Engineer: Which surface does this binder cover? The target is the mitochondrial glycine cleavage system H protein from Saccharomycetaceae, and the binder is a 65-residue minibinder. The sequences are below.
Target: MLRTTRLWTTRMPTVSKLFLRNSSGNALNKNKLPFLYSSQGPQAVRYTSQHEWIAVHQDKTAFVGITKYATDALGDATYVELPEVGTEIAQGESLGSIESVKSASEIYQPADGTVEEINTNLEENPGVVNEDPMGDGWLVKMKLGEGVNVEQVEGLMSLEQYEKTLVHDD
Starting design: DERFRRFLDRLLDVFYDKRLQYERYVEDEGLRRGWGPKEYEKAYVKYVEHLLRIFKILLEEYLNQ

A model of the two together, with the target as the first chain:
């Protein structure tokens, strides 16, 4: 008789309180266009040390925005400057800027690409950047260069790596 | 009149801070990226446009209170 004796089945808590507290507002919003653009979602989501994010889909379409951390530091956005459609922008070049009364932030391109679309909603509703920076607050949609693989681009981090770079001020 | 004085003080403080931010930005970016006169002119125009947007915002707050 084959009887598998279970020594112990330890029931794990259904949801760890620590795990929920470690969930980041810097994760891509799975209910919005930057994720839902393709049926499988993005192949990769990467972050810069200057608080830009890029979500790349299989067809080399990518969405770019700034993180929740960046929007918290910026304050309430009052104006967003975005590039013209068709502009080719190299990694590290400016793709635009976001202004508040408090400050301004230049936004730098995470990887080589060509602007395919801009988020025109931000022209009249810049505060959407603060409300949903990882979703409806996306800035530009790009077509990446043929040989660009954001998982191999120097300076781009995973969400976990990015969050380790943030200030821990206790 | 006290409200107007506070509006002016806030406006001047914000403009002063923006001038310092702008001067630092163009110094750092101009050196890092090797800007010529055209790039400096564009940066100045952006800066002036930002000041005008700030002025409009603060003025509207004053007038609507």
């Amino acid at each position: 008789m084959l009887r598998t004796t279970r020594l112990w089945t330890t029931r794990m808590p259904t949801v760890s309180k620590l795990f929920l507290r470690n969930s980041s507002g810097n994760a891509l919003n799975k209910n919005k266009l930057p994720f839902l653009y393709s049926s499988q979602g993005p192949q990769a989501v990467r972050y810069t040390s200057q608080h830009e994010w890029i979500a790349v889909h299989q067809d080399k379409t990518a969405f770019v925005g700034i993180t929740k951390y960046a929007t918290d530091a910026l304050g309430d956005a009052t104006y967003v400057e975005l590039p013209e459609v068709g502009t080719e922008i190299a990694q590290g070049e400016s793709l635009g800027s976001i202004e508040s009364v408090k400050s301004a932030s230049e936004i730098y391109q995470p990887a080589d690409g060509t602007v395919e679309e801009i988020n025109t909603n931000l022209e009249e509703n810049p505060g959407v950047v603060n409300e949903d920076p990882m979703g409806d607050g996306w800035l530009v949609k790009m077509k990446l260069g043929e040989g660009v693989n954001v998982e191999q681009v120097e300076g781009l981090m995973s969400l976990e790596q990015y969050e380790k770079t943030l200030v821990h001020d206790d | 009149d006290e409200r107007f004085r506070r509006f002016l003080d806030r406006l001047l403080d914000v403009f002063y801070d923006k001038r310092l931010q702008y001067e630092r930005y163009v110094e750092d970016e101009g050196l890092r990226r090797g800007w010529g006169p055209k790039e400096y002119e564009k940066a100045y125009v952006k800066y002036v446009e930002h000041l005008l947007r700030i002025f409009k915002i603060l003025l509207e707050e004053y007038l609507n209170q």

Analyst: It covers strands and loops rich in acid. The target's E81, E99 and E106 lie on strands, with T78, Y79, S97, A104 and Y108 around them. One loop offers G92 and E93; another runs from S100 to S103 and exposes its backbone. Two binder helices meet this surface. On helix 1, K18 hydrogen-bonds to the backbone of the target's V101 and K102, and R33 reaches G92 and E93. On helix 2, K46 pairs with E81 and E106, H50 sits by E99 and S100, R53 pairs with E99 beside Y79, and I57 rests on T78 and V101. All of this is computed, structures and binding effects alike; nobody has made or tested any of these binders.

Engineer: Compare L31E+H50R with the starting design, the best design so far: which is predicted to bind more tightly?

Analyst: The starting design, clearly. H50 lies against the target's E99 and hydrogen-bonds to the backbone of S100, while L31, also on helix 1, has no lasting contact. With both substitutions the model finds no placement it trusts, so there are no new contacts to read and neither change can be blamed alone.

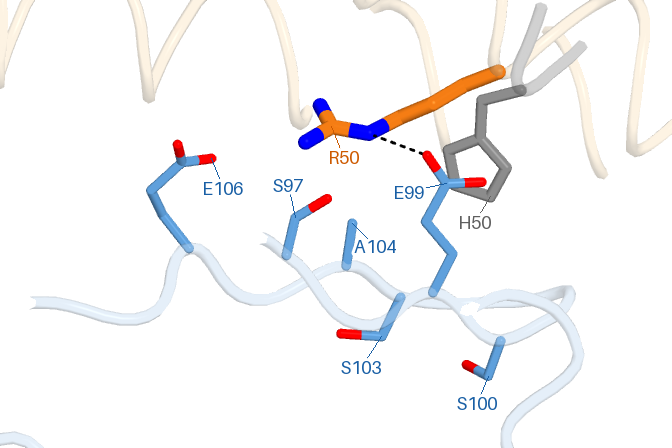
Close-up of H50R, old side chain gray, new one orange and target residues blue, including E99, S100 and S103. Each close-up shows one of several predicted models, with close polar atoms joined by dashes; the text counts only contacts that most of the models share.

Engineer: Does predicted binding rise after E27R+K38E? One residue is on each helix, and both charges flip.

Analyst: No, it falls clearly. Neither E27 nor K38 has a lasting target contact in the starting design, and the variant's pose is not reliable. The contacts don't explain the loss.

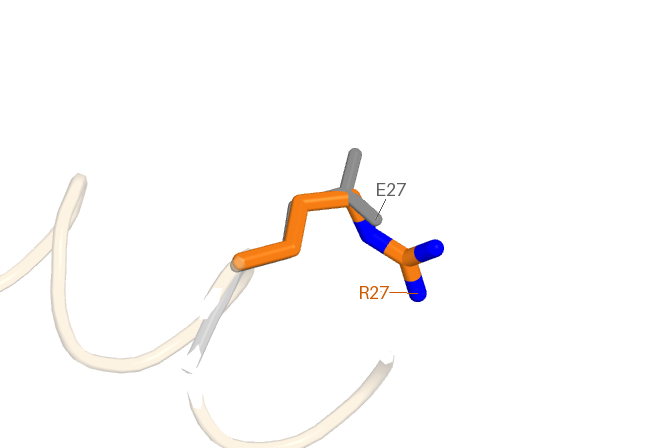
Close-up of E27R, with the variant laid onto the earlier design's pose; no target residue is close enough to be drawn.

Engineer: If H50R+F55Y were made, would predicted binding suffer? F55 is on helix 2.

Analyst: Yes, it would suffer clearly. H50 again gives up its place by E99 and S100, and F55 has no lasting target contact to lose. The model can't place this variant dependably either, so what arginine does at 50 remains unseen.

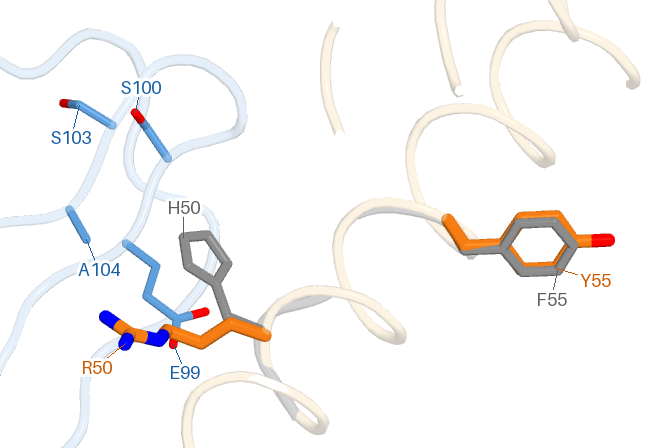
Close-up of H50R and F55Y, with the variant laid onto the earlier design's pose, near the target's E99, S100, S103 and A104.

Engineer: Compare K18A+H50R with the best design so far, still the starting one: which is predicted to bind more tightly?

Analyst: The K18A+H50R design, by a large margin, and both substitutions are carried forward. A18 loses K18's hydrogen bonds to the backbone of V101 and K102. R50 now lies against the target's E99, S103 and A104 and hydrogen-bonds to the backbone of S103. The pose shifts, bringing the binder's V14 against V101 and Y25 against E106. Perhaps removing one positive charge near this loop makes room for another, but K18A is never tried alone.

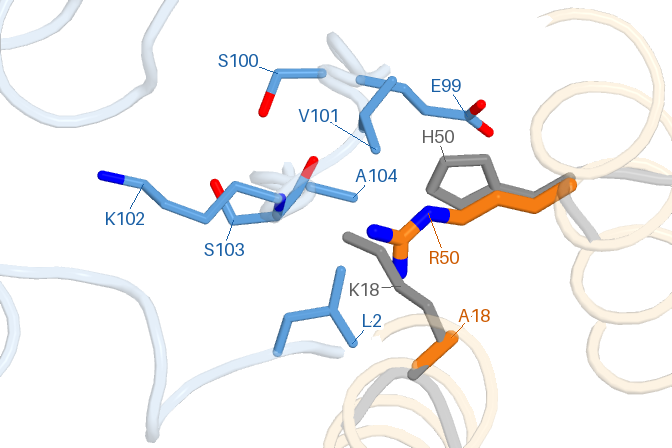
Close-up of K18A and H50R, with the old binder laid onto the new pose, near the target's E99, V101, K102 and S103.

Engineer: Does predicted binding rise after R50I+R53Y? These are neighbors along helix 2.

Analyst: No, it falls a long way. R50 has the contacts just described, and R53 rests on the target's Y79 and forms a salt bridge with E99. Neither isoleucine nor tyrosine carries a positive charge to answer E99, which may be the cost. The variant has no trustworthy pose, and the two changes can't be separated.

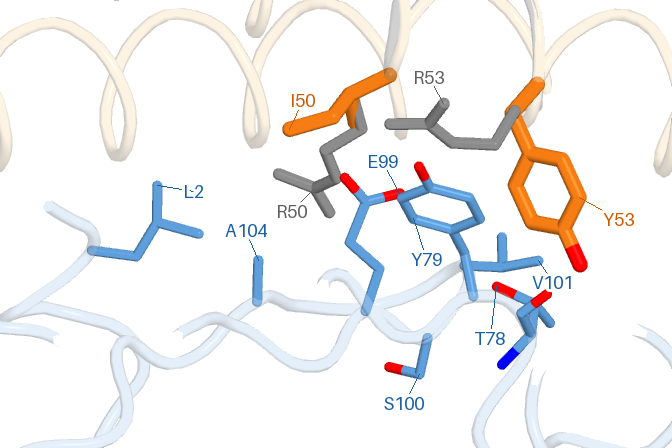
Close-up of R50I and R53Y, with the variant laid onto the earlier design's pose, near the target's Y79, E99 and V101.

Engineer: If L8R+K38E were made, would predicted binding suffer?

Analyst: No, it would hold about steady. L8 on helix 1 and K38 on helix 2 have no lasting target contacts before or after, though the pose shifts. Changes away from the interface would be expected to matter little. The best design so far stays as it is.

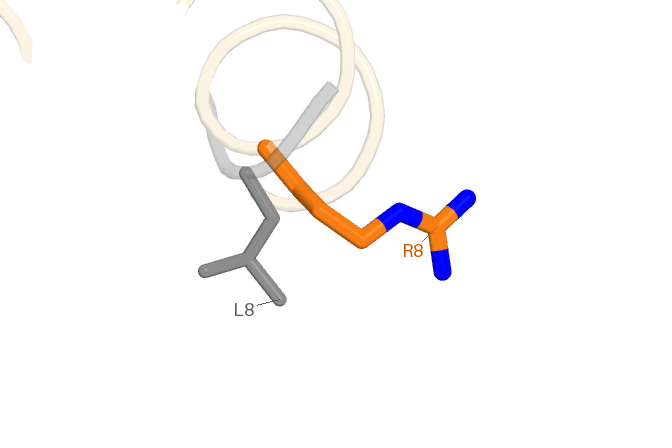
Close-up of L8R; no target residue is close enough to be drawn.

Engineer: Compare R24Y+R53V with the best design so far: which is predicted to bind more tightly?

Analyst: The best design so far, by a wide margin. R24, on helix 1, only grazes the target's M1 and T4, whereas R53 holds Y79 and E99. Valine can't form that salt bridge, a likely part of the loss. With no dependable pose for the variant, the share due to R24Y is unknown.

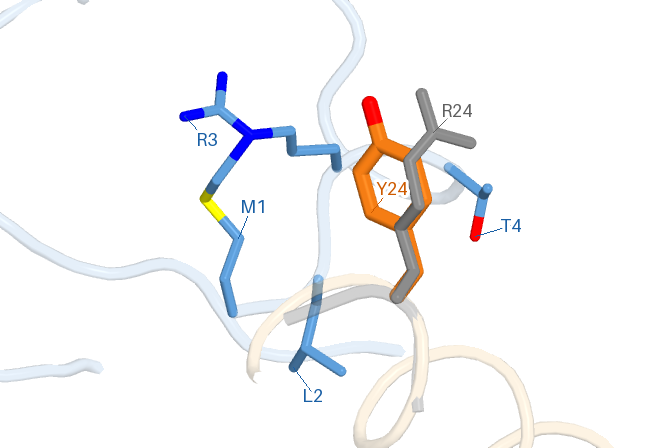
Close-up of R24Y, with the variant laid onto the earlier design's pose, near the target's M1, L2, R3 and T4.

Engineer: Does predicted binding rise after K46E+L58I, both on helix 2?

Analyst: No, it drops sharply. K46 forms salt bridges with the target's E81 and E106; E46 instead brings a negative charge near E81, so repulsion probably contributes. L58 has only a slight touch on V101, and I58 loses it as the pose shifts.

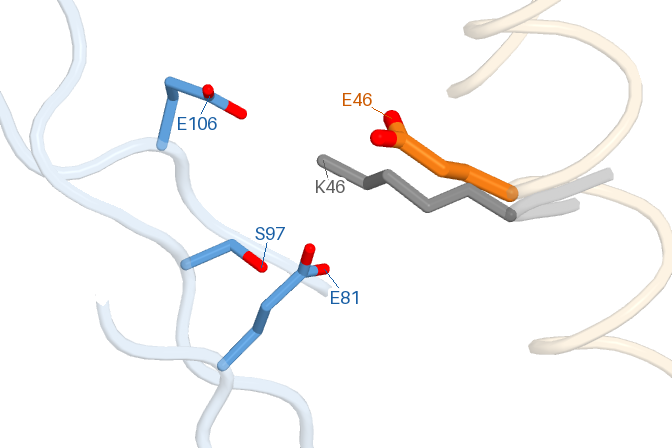
Close-up of K46E near the target's E81, S97 and E106.

Engineer: If Q21V+R32Q were made, would predicted binding suffer? Both residues are on helix 1.

Analyst: Yes, clearly. Q21 rests on the target's L2 and hydrogen-bonds to the backbone of K102; V21 only grazes A104. Valine's side chain can't hydrogen-bond, which may explain some of the loss. Q32 does relieve R32's closeness to the target's positive R3, and in the shifted pose R50 gains a hydrogen bond to the backbone of V101, but neither rescues the design.

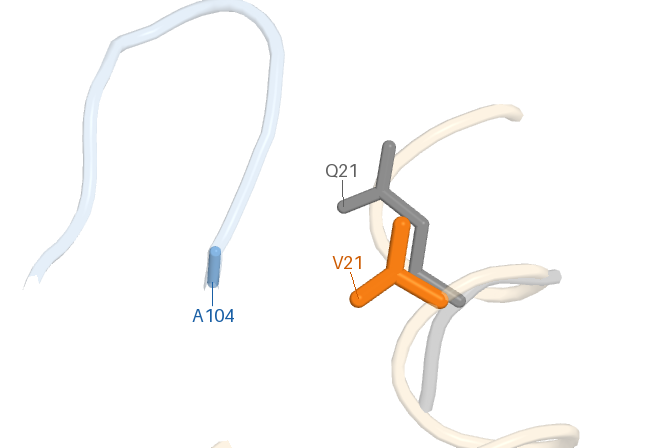
Close-up of Q21V, with the old binder laid onto the new pose, near the target's A104.

Engineer: Compare Y22V+R33Y, both on helix 1, with the best design so far: which is predicted to bind more tightly?

Analyst: The best design so far, clearly. Y22 has a slight touch on the target's M1, which V22 loses. R33 hydrogen-bonds to the backbone of G92 and lies against E93; Y33 keeps only the G92 bond. The pose shifts, and R50 gains a salt bridge with E99 and a bond to the backbone of V101. With contacts both lost and gained, they don't settle why the design does worse.

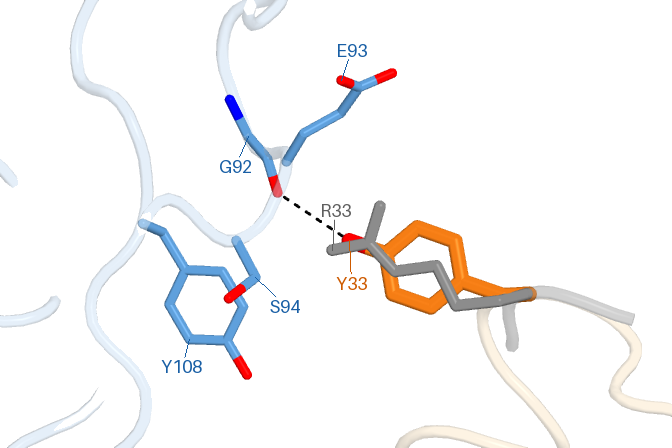
Close-up of R33Y near the target's G92, E93, S94 and Y108.

Engineer: Does predicted binding rise after Q21N+Y25E, again on helix 1?

Analyst: No, it falls far. N21 loses Q21's contacts with L2 and the backbone of K102, and only grazes S103 and A104. Y25 lies against the target's M1 and E106, and its backbone bonds to that of M1. E25 puts a negative charge near E106, so repulsion is a plausible part of the loss, shared with Q21N.

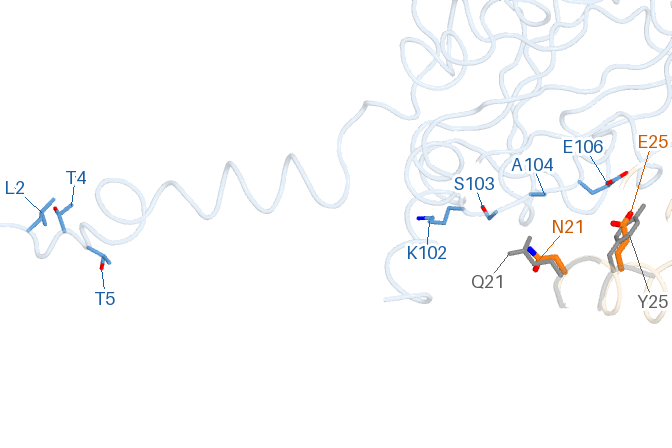
Close-up of Q21N and Y25E near the target's L2, K102, A104 and E106.

Engineer: If Y22E+Y25Q were made, would predicted binding suffer?

Analyst: Yes, clearly. E22 loses the faint touch on M1. Q25 gives up Y25's contacts with M1 and E106 for a hydrogen bond to the backbone of A104. Losing the aromatic ring beside E106 may matter, though Y22E could share the blame.

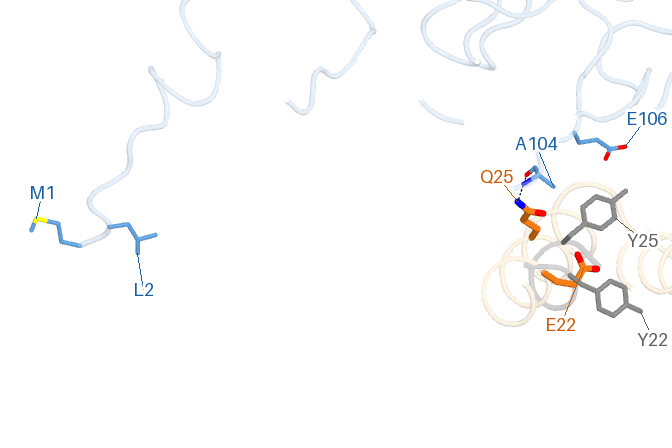
Close-up of Y22E and Y25Q near the target's M1, L2, A104 and E106.

Engineer: Compare K46F+L58F with the best design so far: which is predicted to bind more tightly?

Analyst: The best design so far, by a large margin. F46 lies against the target's S97, but it has no charge to pair with E81 and E106, a likely cost. F58 rests more firmly on V101 than L58 does, and R50 gains a bond to the backbone of V101. Against that, the shifted pose loses Y25's contact with E106 and E29's hydrogen bond to Y108.

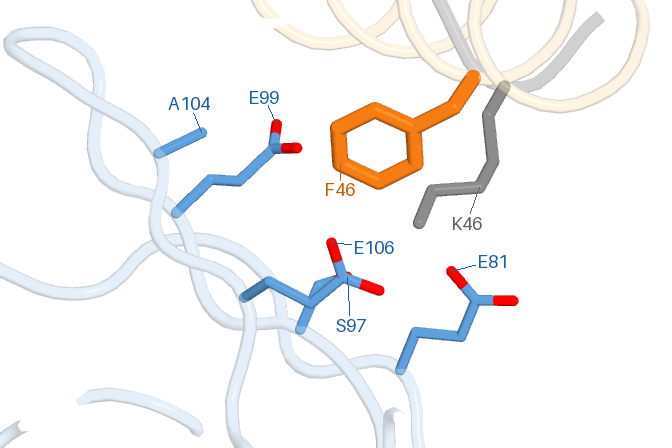
Close-up of K46F near the target's E81, S97, E99 and E106.

Engineer: Does predicted binding rise after Y25F+E27R?

Analyst: Yes, it rises clearly, and both substitutions join K18A and H50R in the best design so far. F25 stays against the target's E106 but loses the contacts with M1, including the backbone bond. Keeping an aromatic ring there may help, but the listed contacts don't explain the gain. R27 touches nothing, and E27R also appears in the weaker E27R+K38E design, so its own effect is unclear.

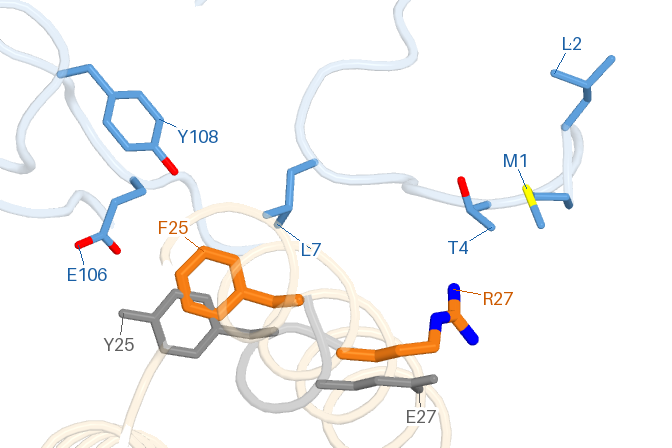
Close-up of Y25F and E27R near the target's M1, L2, E106 and Y108.

Engineer: If R50E+R53Q were made, would predicted binding suffer?

Analyst: Yes, badly. In the best design so far, R50 lies against E99, S103 and A104 and hydrogen-bonds to the backbone of S100, V101 and S103, while R53 holds Y79 and E99. E50 would bring a negative charge to an acidic patch, and Q53 has no charge for a salt bridge. That fits the loss, though the variant lacks a reliable pose.

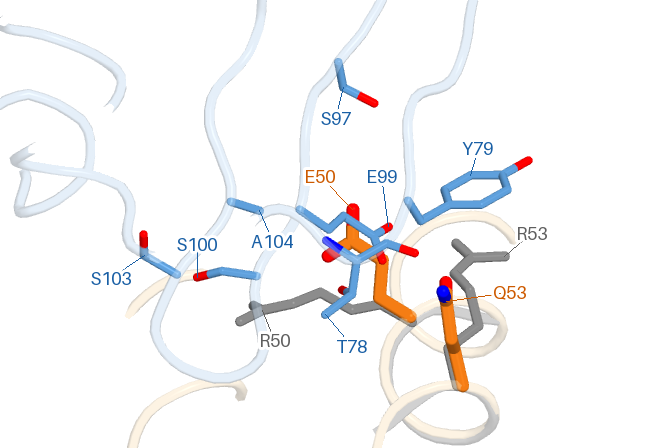
Close-up of R50E and R53Q, with the variant laid onto the earlier design's pose, near the target's Y79, E99, S100 and S103.

Engineer: Compare V26I+R50H with the best design so far: which is predicted to bind more tightly?

Analyst: The best design so far, by far. H50 still lies against E99 and hydrogen-bonds to it, but loses R50's bonds to the loop backbone. Histidine is smaller than arginine, which may be why. V26, on helix 1, has no lasting contact before or after. The pose shifts, and K46 gains a hydrogen bond to S97 that doesn't make up the difference.

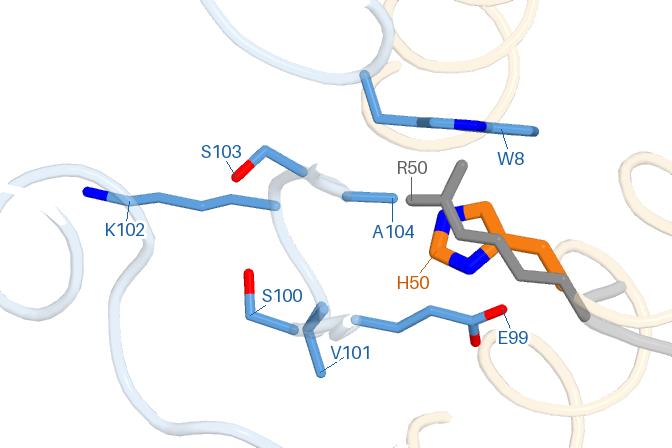
Close-up of R50H near the target's E99, S100, V101 and S103.

Engineer: Does predicted binding rise after R33L+E60K, one on each helix?

Analyst: No, it stays about flat. R33 hydrogen-bonds to the backbone of G92, forms a salt bridge with E93 and rests on Y108; L33 keeps none of this. E60 has no lasting contact, and neither does K60. The contacts don't explain why so visible a loss costs so little.

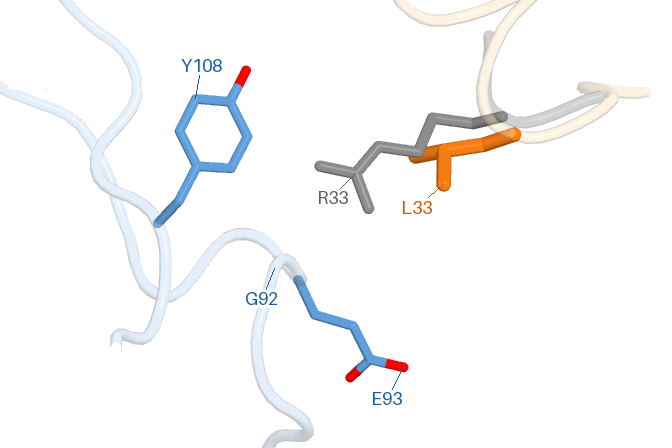
Close-up of R33L near the target's G92, E93 and Y108.

Engineer: If F55Y+L59Y were made, would predicted binding suffer?

Analyst: No, it would hold about steady. Neither helix 2 position has a lasting target contact before or after, so a small effect is unsurprising. The best design so far is unchanged.

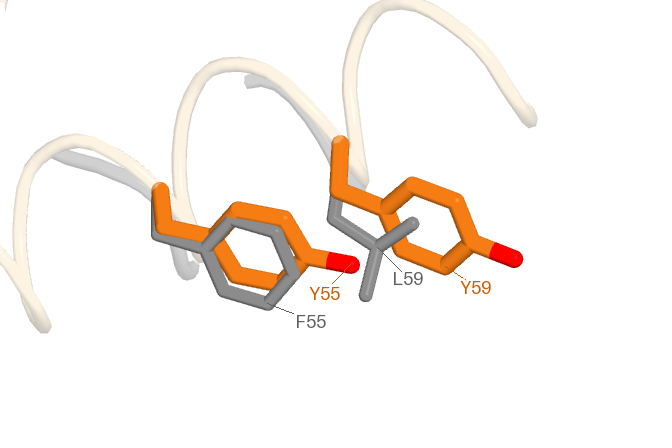
Close-up of F55Y and L59Y; no target residue is close enough to be drawn.

Engineer: Compare R24Q+R50F with the best design so far: which is predicted to bind more tightly?

Analyst: The best design so far, by a wide margin. R24 has no lasting contact in this design, while R50 holds E99 and the loop backbone. Phenylalanine can neither pair with E99 nor hydrogen-bond through its side chain, which probably hurts. The model reaches no dependable pose, so that stays an inference.

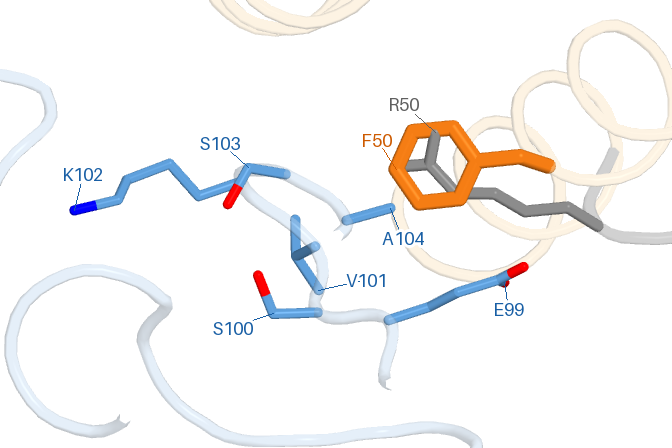
Close-up of R50F near the target's E99, S100, V101 and S103.

Engineer: Which design is the best overall?

Analyst: The one carrying K18A, H50R, Y25F and E27R. It is predicted to bind far better than the starting design, and the model is confident in its interface.
Final design: DERFRRFLDRLLDVFYDARLQYERFVRDEGLRRGWGPKEYEKAYVKYVERLLRIFKILLEEYLNQ

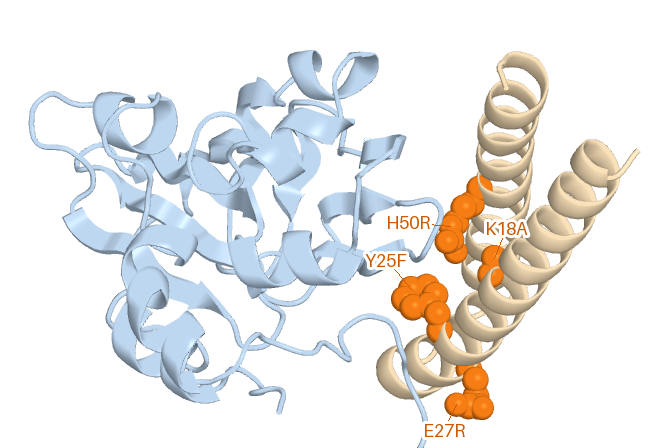
The whole final complex, target pale blue and binder pale orange, with the side chains that differ from the start as orange spheres.

Engineer: So what does this target want from a binder?

Analyst: The predictions favor positive side chains on helix 2, facing the acidic strands. At 50 they favor arginine, which reaches both E99 and the loop backbone; isoleucine, glutamate, histidine and phenylalanine all appear in much weaker designs. But H50R does well only alongside K18A, so the two are best treated as a pair. At 53, arginine suits Y79 and E99, and tyrosine, valine and glutamine all come with large losses, always beside another change. At 46, lysine answers E81 and E106, while glutamate and phenylalanine both go with large losses.

On helix 1, an aromatic residue at 25 is favored beside E106, with phenylalanine in the best design and glutamate or glutamine in weaker ones. Glutamine at 21 is worth keeping for the backbone of K102, since valine and asparagine both accompany losses. V14 and I57 add greasy contacts with V101, and E29 a hydrogen bond to Y108, but none of these three is ever varied. R33 looks important, yet R33L+E60K costs almost nothing, so its contacts may be dispensable.

What to avoid is negative charge facing E81, E99 or E106, and uncharged replacements for the helix 2 arginines and lysine. Most substitutions come in pairs, so these remain leanings rather than isolated effects.